# Reading a binder's interface with Cmr5

A lysine stands out on one helix of Cmr5, a CRISPR type III-B/RAMP module-associated protein from Pseudomonadota. The starting minibinder meets its charged tip with acids and its hydrocarbon stem with nonpolar side chains. All structures and binding outcomes here are computed; none is measured.

Target sequence: MQMEEYELASASRRADVEMLLSGGNPRTTAAVHLGGVAVECKLKALIAEYHEIDAWEECSRRKKDPRLGQPIPRPGHGLFAAIKLMDTVYRKAKADPMFLSHLDRVMHPAGATSLDFIELRYVASELDRNALSSWQQSFRYVVNWLIKNKGS

Starting binder: SEYFDEEDKEIVKKELERLEEVKKKGDTSEEEIKEVIFLAYVILEFLGGFDPREYARLVKYLSPEERLDIMIKKLEKMLKKIEKALKKR

Predicted starting complex, target first:
């Protein structure tokens, strides 16, 4: 149930990104912020599917992951931390530095490692053309990678 | 430490060798130095060996060459940590 809700939220955020970047006056900071949220939602859906979580609010009913030894938490905004909650996806990610580099760009879209996509809520300026182009490449790469490498 | 395997060891060894080679040659472009440092950082962060806030400070205050030295030490420390974990199995 929550897996389906997060999948729909992710798809809705991806549609928002396309809308915000279309036309002659793109809204880049909002698009990049919501793109990070789309990836976060996708990861939540994948984690819920991977660990068979019906509802995080009913955690007492969740099966423990034998590899982690405790109930699986609802991930926050940490995209790298979310990957580590799915052992098969974690193993694929650590073997793929290109994916990790693109995921970092989605996490830190202005190229600054200390400014994450959530902090863009408080930023008035827009991304320059090179930063936007780099982000778009990484966003597409990450979304496609997650679809191909979900924990099957 | 409990999640390390032989693949983690090989990944860290490969990155350490790459950075040591860059340091040894001494004529690598600044752009190339930055790239190898960044790839080492994302691997270390993913394996749990580097705090993103610490890395942000290194980028802000240190030259690529100074960061290279720090990254080599971090990779060496991670490698020892992985080797120790593998011996306990």
């Amino acid at each position: 149930m929550q897996m389906e809700e997060y999948e729909l939220a992710s798809a809705s955020r991806r549609a928002d990104v396309e809308m915000l970047l279309s036309g002659g006056n793109p809204r880049t900071t909002a698009a990049v912020h919501l793109g990070g949220v789309a990836v976060e939602c996708k990861l939540k859906a994948l984690i819920a599917e991977y660990h068979e979580i019906d509802a995080w609010e009913e955690c007492s009913r969740r099966k423990k992951d034998p590899r982690l030894g405790q109930p699986i938490p609802r991930p926050g905004h940490g995209l790298f931390a979310a990957i580590k909650l799915m052992d098969t996806v974690y193993r694929k990610a650590k073997a793929d530095p290109m994916f990790l580099s693109h995921l970092d760009r989605v996490m830190h879209p202005a190229g600054a490692t200390s400014l994450d996509f959530i902090e863009l809520r408080y930023v008035a300026s827009e991304l320059d053309r090179n930063a936007l182009s780099s982000w778009q490449q990484s966003f597409r790469y990450v979304v496609n990678w997650l679809i191909k490498n979900k924990g099957s | 430490s409990e999640y390390f395997d032989e693949e983690d060891k090989e990944i860290v060894k490969k990155e350490l060798e790459r950075l040591e080679e860059v340091k040894k040659k001494g004529d690598t472009s600044e752009e190339e130095i930055k790239e190898v440092i960044f790839l080492a950082y994302v691997i270390l962060e993913f394996l749990g060996g580097f705090d993103p806030r610490e890395y942000a400070r290194l980028v802000k205050y240190l030259s690529p060459e100074e960061r290279l030295d720090i990254m080599i030490k971090k990779l060496e420390k991670m490698l020892k940590k992985i080797e120790k974990a593998l011996k306990k199995r």

That lysine is the target's Lys94. Every swap is made in the binder, and every variant is compared with the running best, initially the starting design.

## 1. Position 55

Q: Tyr55, on binder helix 3, rests against the target's Thr113. Is predicted binding stronger or weaker with Tyr55→Phe?

A: Neither; about equal, so the running best stands. Phe55 makes no lasting contact, while the binder's Glu7 settles against target Lys94. The tyrosine's hydroxyl seems dispensable.

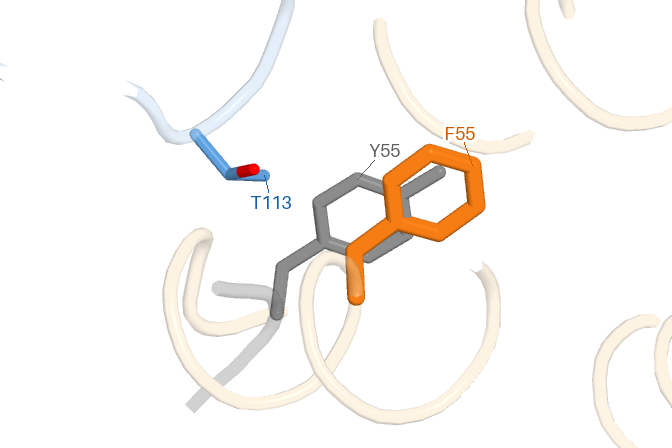
Tyr55→Phe beside target Thr113, with the old side chain gray, the new one orange and target residues blue. Dashes in these pictures mark polar contacts in a single prediction; the text follows the consensus of the predictions, so the two can differ.

## 2. Position 45

Q: Glu45, on helix 2, touches target Phe80 and lies near the like-charged target Asp104. Does Glu45→Val damage predicted binding?

A: It doesn't; binding is stable, and the swap is not kept. Val45 only grazes target Lys84. Relief from repulsion may offset the lost packing.

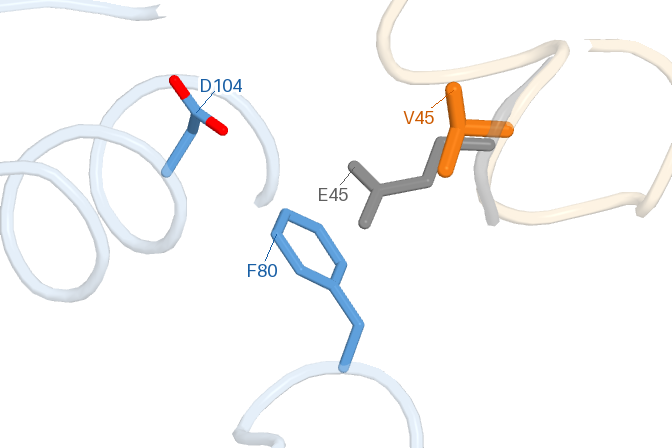
Glu45→Val with target Phe80 and Asp104.

## 3. Position 7

Q: Glu7, on helix 1, brushes target Lys94 and Ala95. Is modelled binding lower or higher after Glu7→His?

A: Lower, so Glu7 stays. The variant has no reliable placement on the target. A shorter, stiffer ring may fit poorly beside the lysine.

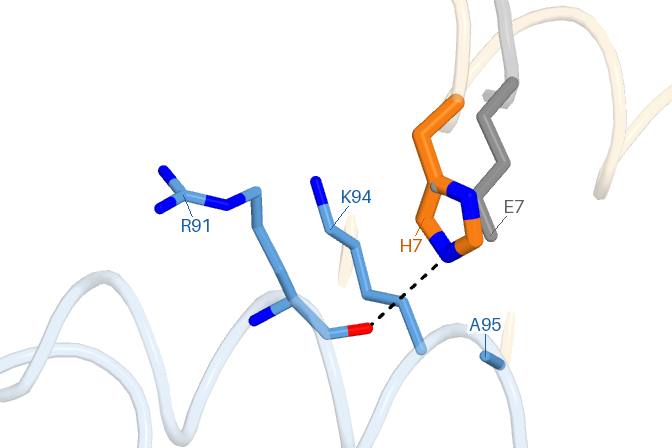
Glu7→His with target Arg91, Lys94 and Ala95.

## 4. Position 46

Q: Phe46, on helix 2, nestles among target Phe80, Ile83, Lys84, Tyr90, Ala93, Lys94 and Leu100, with a backbone hydrogen bond to that Lys84. With Phe46→Glu, is the binder predicted to hold on any differently?

A: Yes, it loses hold, and the swap is dropped. Its docking becomes uncertain, probably because a carboxylate is costly to bury and cannot fill this greasy pocket.

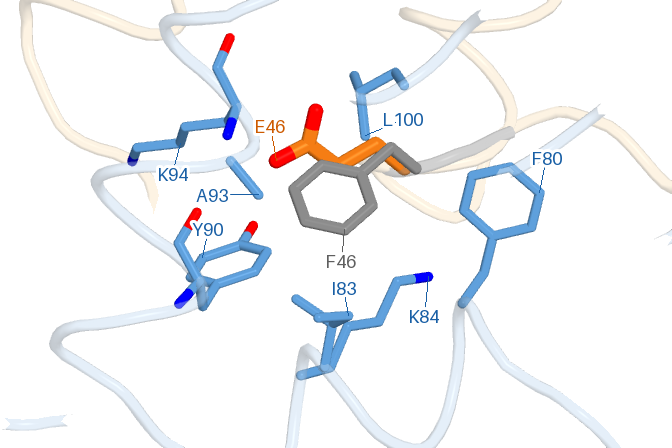
Phe46→Glu among target Phe80, Ile83, Lys84, Tyr90, Ala93, Lys94 and Leu100.

## 5. Positions 3, 9 and 38

Q: Tyr3, in a loop, leans on target Arg67; Lys9 has no regular partner; Phe38, on helix 2, covers target Ser101 and Asp104. Is predicted binding stronger or weaker with Tyr3→Arg/Lys9→Arg/Phe38→His?

A: About equal, so nothing carries forward. Arg3 skims target Tyr90, Arg9 remains unengaged, and His38 hydrogen-bonds to target Ser101. A polar ring may suit this polar patch, though the swaps could mask one another.

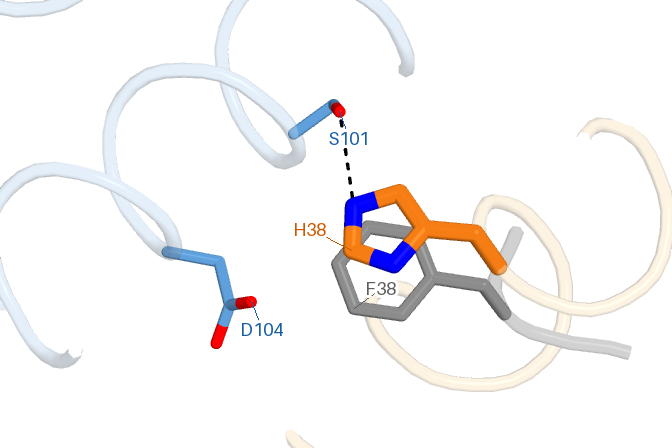
Phe38→His with target Ser101 and Asp104.

## 6. Position 47

Q: Leu47, on helix 2, lightly touches target Tyr90 and Lys94. Does Leu47→Ser damage modelled binding?

A: It does; binding suffers, and Leu47 stays. No dependable arrangement emerges. Such faint contacts hardly explain the loss; leucine may also brace the helix carrying Phe46.

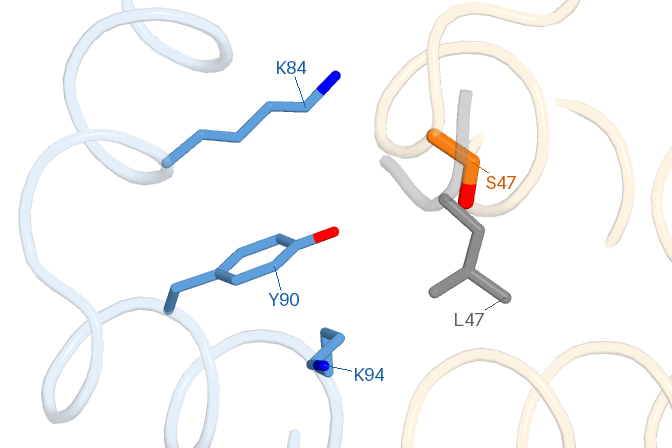
Leu47→Ser with target Lys84, Tyr90 and Lys94.

## 7. Positions 3, 45 and 84

Q: Tyr3 contacts target Arg67, Glu45 sits by target Phe80 and Asp104, and the binder's own Lys84, on helix 4, is away from the interface. Is predicted binding lower or higher after Tyr3→Arg/Glu45→Val/Lys84→Glu?

A: Lower, and the variant is discarded. Its position on the target is unclear. The first two swaps were tolerated in separate variants, so the charge reversal or the combination may be responsible. The contacts don't say which.

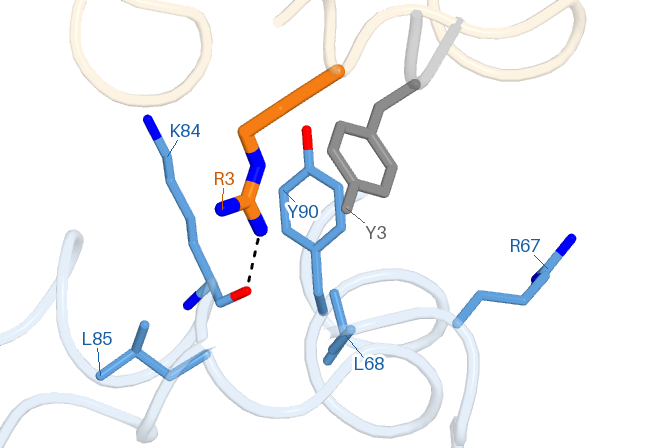
Tyr3→Arg with target Arg67, Leu68, Lys84, Leu85 and Tyr90.

## 8. Position 38

Q: Phe38 lies over target Ser101 and Asp104. With Phe38→Met, is the binder expected to hold on any differently?

A: Yes, it loses hold, so Phe38 remains. The model cannot seat it with confidence. Since the histidine variant held up, a flat ring may matter more here than greasiness.

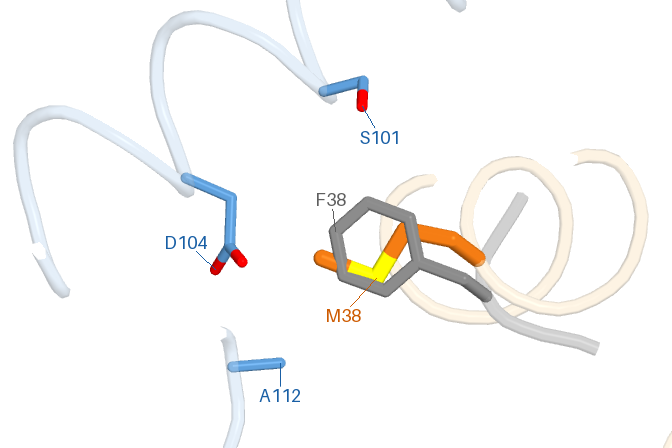
Phe38→Met with target Ser101, Asp104 and Ala112.

## 9. Positions 7, 39 and 56

Q: Glu7 brushes target Lys94 and Ala95, and Leu39 grazes target Pro97 and Ser101. Ala56, on helix 3, touches target Thr113 and Ser114, its backbone hydrogen-bonding to the threonine. Is predicted binding stronger or weaker with Glu7→Gly/Leu39→Phe/Ala56→Met?

A: Weaker, and none is kept. No trustworthy complex forms in the model. Glycine may loosen helix 1, or the larger side chains may crowd the target.

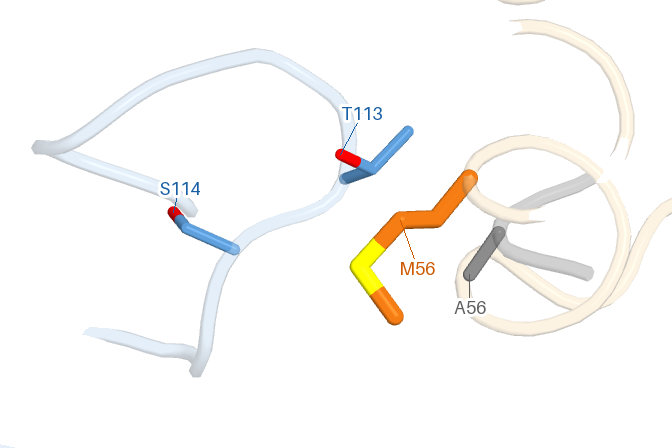
Ala56→Met with target Thr113 and Ser114.

## 10. Positions 8, 41 and 46

Q: Asp8, on helix 1, forms a salt bridge with target Lys94; Tyr41, on helix 2, skims target Asp104; Phe46 fills the pocket. Does Asp8→Glu/Tyr41→Arg/Phe46→Tyr damage predicted binding?

A: It does; binding suffers, and the running best stands. The docking is unresolved. A buried hydroxyl at 46 is a plausible cost, but no swap is isolated.

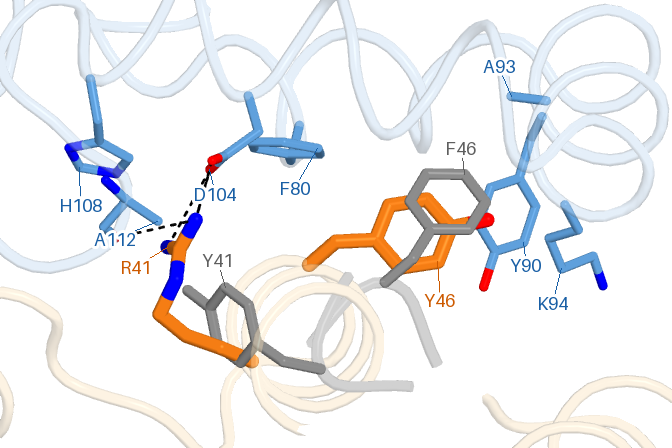
Phe46→Tyr and Tyr41→Arg with target Phe80, Tyr90, Ala93, Lys94, Asp104, His108 and Ala112.

## 11. Positions 8, 42 and 46

Q: Asp8 pairs with target Lys94, Val42 presses on target Leu100 and Asp104, and Phe46 occupies the pocket. Is modelled binding lower or higher after Asp8→Glu/Val42→Ser/Phe46→Gln?

A: Lower, so these are dropped too. The binder finds no convincing seat. Polar groups at 42 and 46 probably erode the nonpolar core of the interface, though the longer acid could contribute.

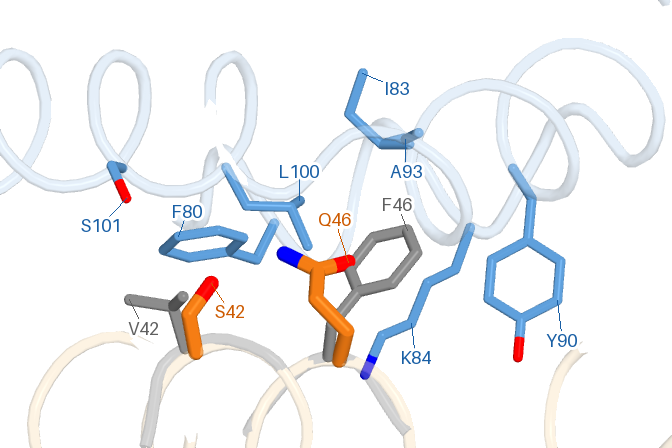
Phe46→Gln and Val42→Ser with target Phe80, Ile83, Lys84, Tyr90, Ala93, Leu100 and Ser101.

## 12. Position 7

Q: Glu7 only just reaches target Lys94 and Ala95. With Glu7→Gln, is the binder predicted to hold on any differently?

A: Yes, it holds on better, becoming the running best. Gln7 lies against target Lys94 and hydrogen-bonds to it and to the backbone of target Arg91. The amide likely helps because it both donates and accepts hydrogen bonds, with a flexible reach that histidine lacks.

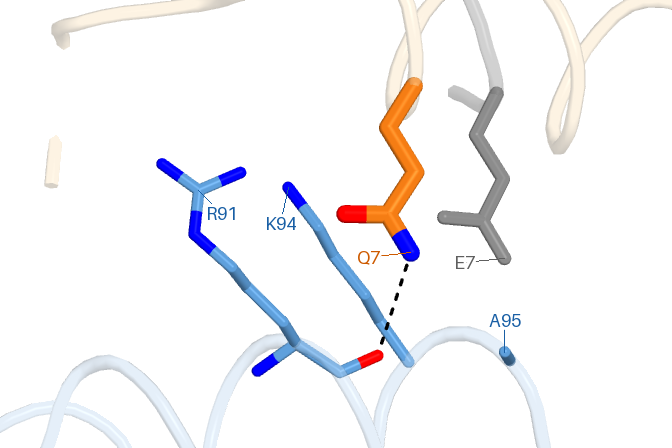
Glu7→Gln with target Arg91, Lys94 and Ala95.

## 13. Positions 43, 46 and 56

Q: Ile43, on helix 2, rests on target Pro97, Phe46 sits in the pocket, and Ala56 touches target Thr113. Is predicted binding stronger or weaker with Ile43→Met/Phe46→Trp/Ala56→Glu?

A: Much weaker, so the Gln7 design stands. No credible binding mode appears. Tryptophan may overfill the pocket, but either other swap could share the blame.

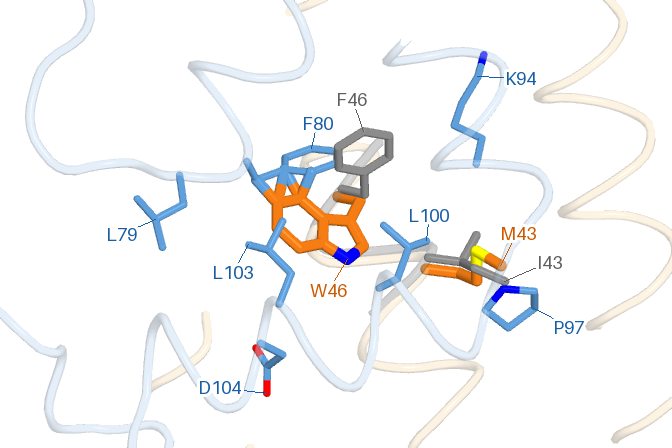
Phe46→Trp and Ile43→Met with target Leu79, Phe80, Lys94, Pro97, Leu100, Leu103 and Asp104.

## 14. Positions 7, 43 and 44

Q: Gln7 hydrogen-bonds to target Arg91 and Lys94, Ile43 meets target Pro97, and Leu44 has no consistent target contact. Does Gln7→Glu/Ile43→Val/Leu44→Met damage predicted binding?

A: It doesn't; binding improves greatly, and this becomes the running best. Glu7 forms salt bridges with target Arg91 and Lys94, Val43 still meets the proline, and Met44 stays off the target. The binder's Leu47 now rests on target Lys94.

Because Glu7 simply restores the starting residue, the gain over the start belongs to Val43 and Met44 as a pair. They may let the helices settle so that the acid reaches its partners.

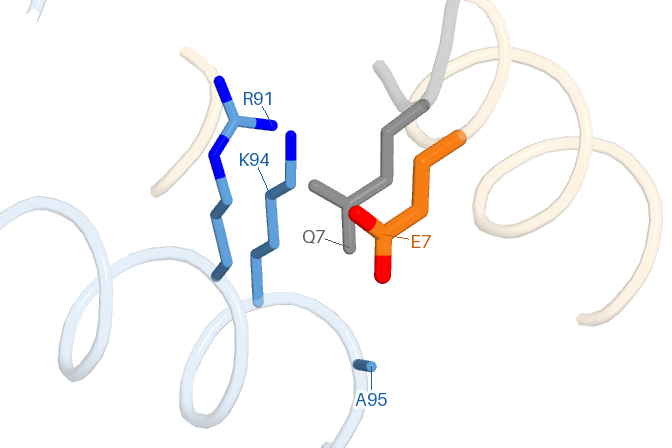
Gln7→Glu with target Arg91, Lys94 and Ala95.

## 15. Positions 15, 39 and 42

Q: Glu15 grazes target Pro97, Leu39 rests on it, and Val42 contacts target Leu100, Ser101 and Asp104. Is modelled binding lower or higher after Glu15→Gln/Leu39→Met/Val42→Met?

A: Neither; essentially the same, so the running best stands. Gln15 still grazes the proline, Met39 adds target Met98, and Met42 trades target Ser101 for Phe80. The binder's Tyr3 leaves target Arg67. Gains and losses may cancel.

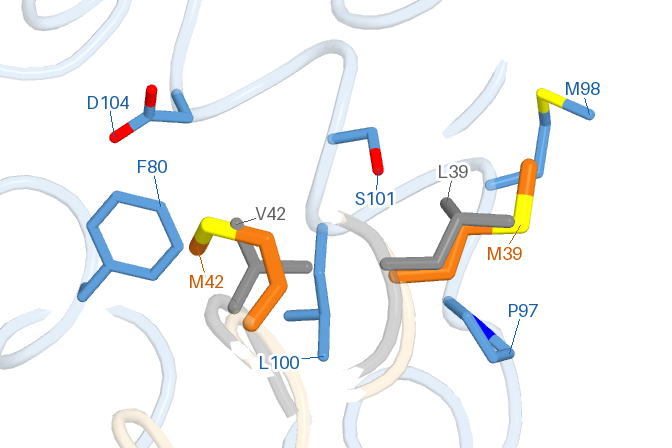
Val42→Met and Leu39→Met with target Phe80, Pro97, Met98, Leu100, Ser101 and Asp104.

## What Cmr5 wants from a binder

The best design is variant 14, which differs from the start by Ile43→Val/Leu44→Met. It is predicted to bind far better, with a confidently modelled interface.

Final binder: SEYFDEEDKEIVKKELERLEEVKKKGDTSEEEIKEVIFLAYVVMEFLGGFDPREYARLVKYLSPEERLDIMIKKLEKMLKKIEKALKKR

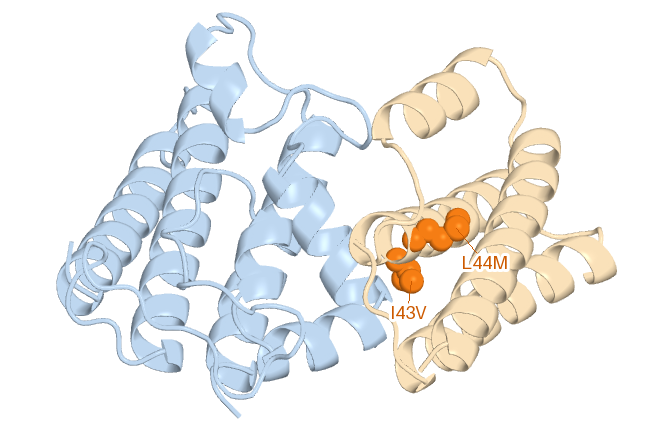
The final complex, with the target pale blue, the binder pale orange and side chains that differ from the start as orange spheres.

The predictions favor a nonpolar face on binder helix 2: Phe46 in the pocket lined by target Phe80, Tyr90 and Leu100, Val42 beside it, Leu39 and Val43 on target Pro97, and Leu47 against target Lys94. Met44 accompanies Val43, although their separate effects are unknown. Position 38 appears to want a ring over target Ser101 and Asp104.

The binder's Asp5, Glu7 and Asp8 surround target Lys94, with the first two also pairing with target Arg91. Glutamine at 7 is favored over glutamate in the starting background. At the edge, the small Ala56 meets target Thr113, while positions 45 and 55 tolerate the swaps tried.

The predictions argue against histidine at 7, methionine at 38, glutamate at 46 and serine at 47. Every variant replacing Phe46 or enlarging Ala56 also fares worse, though most carry other swaps too.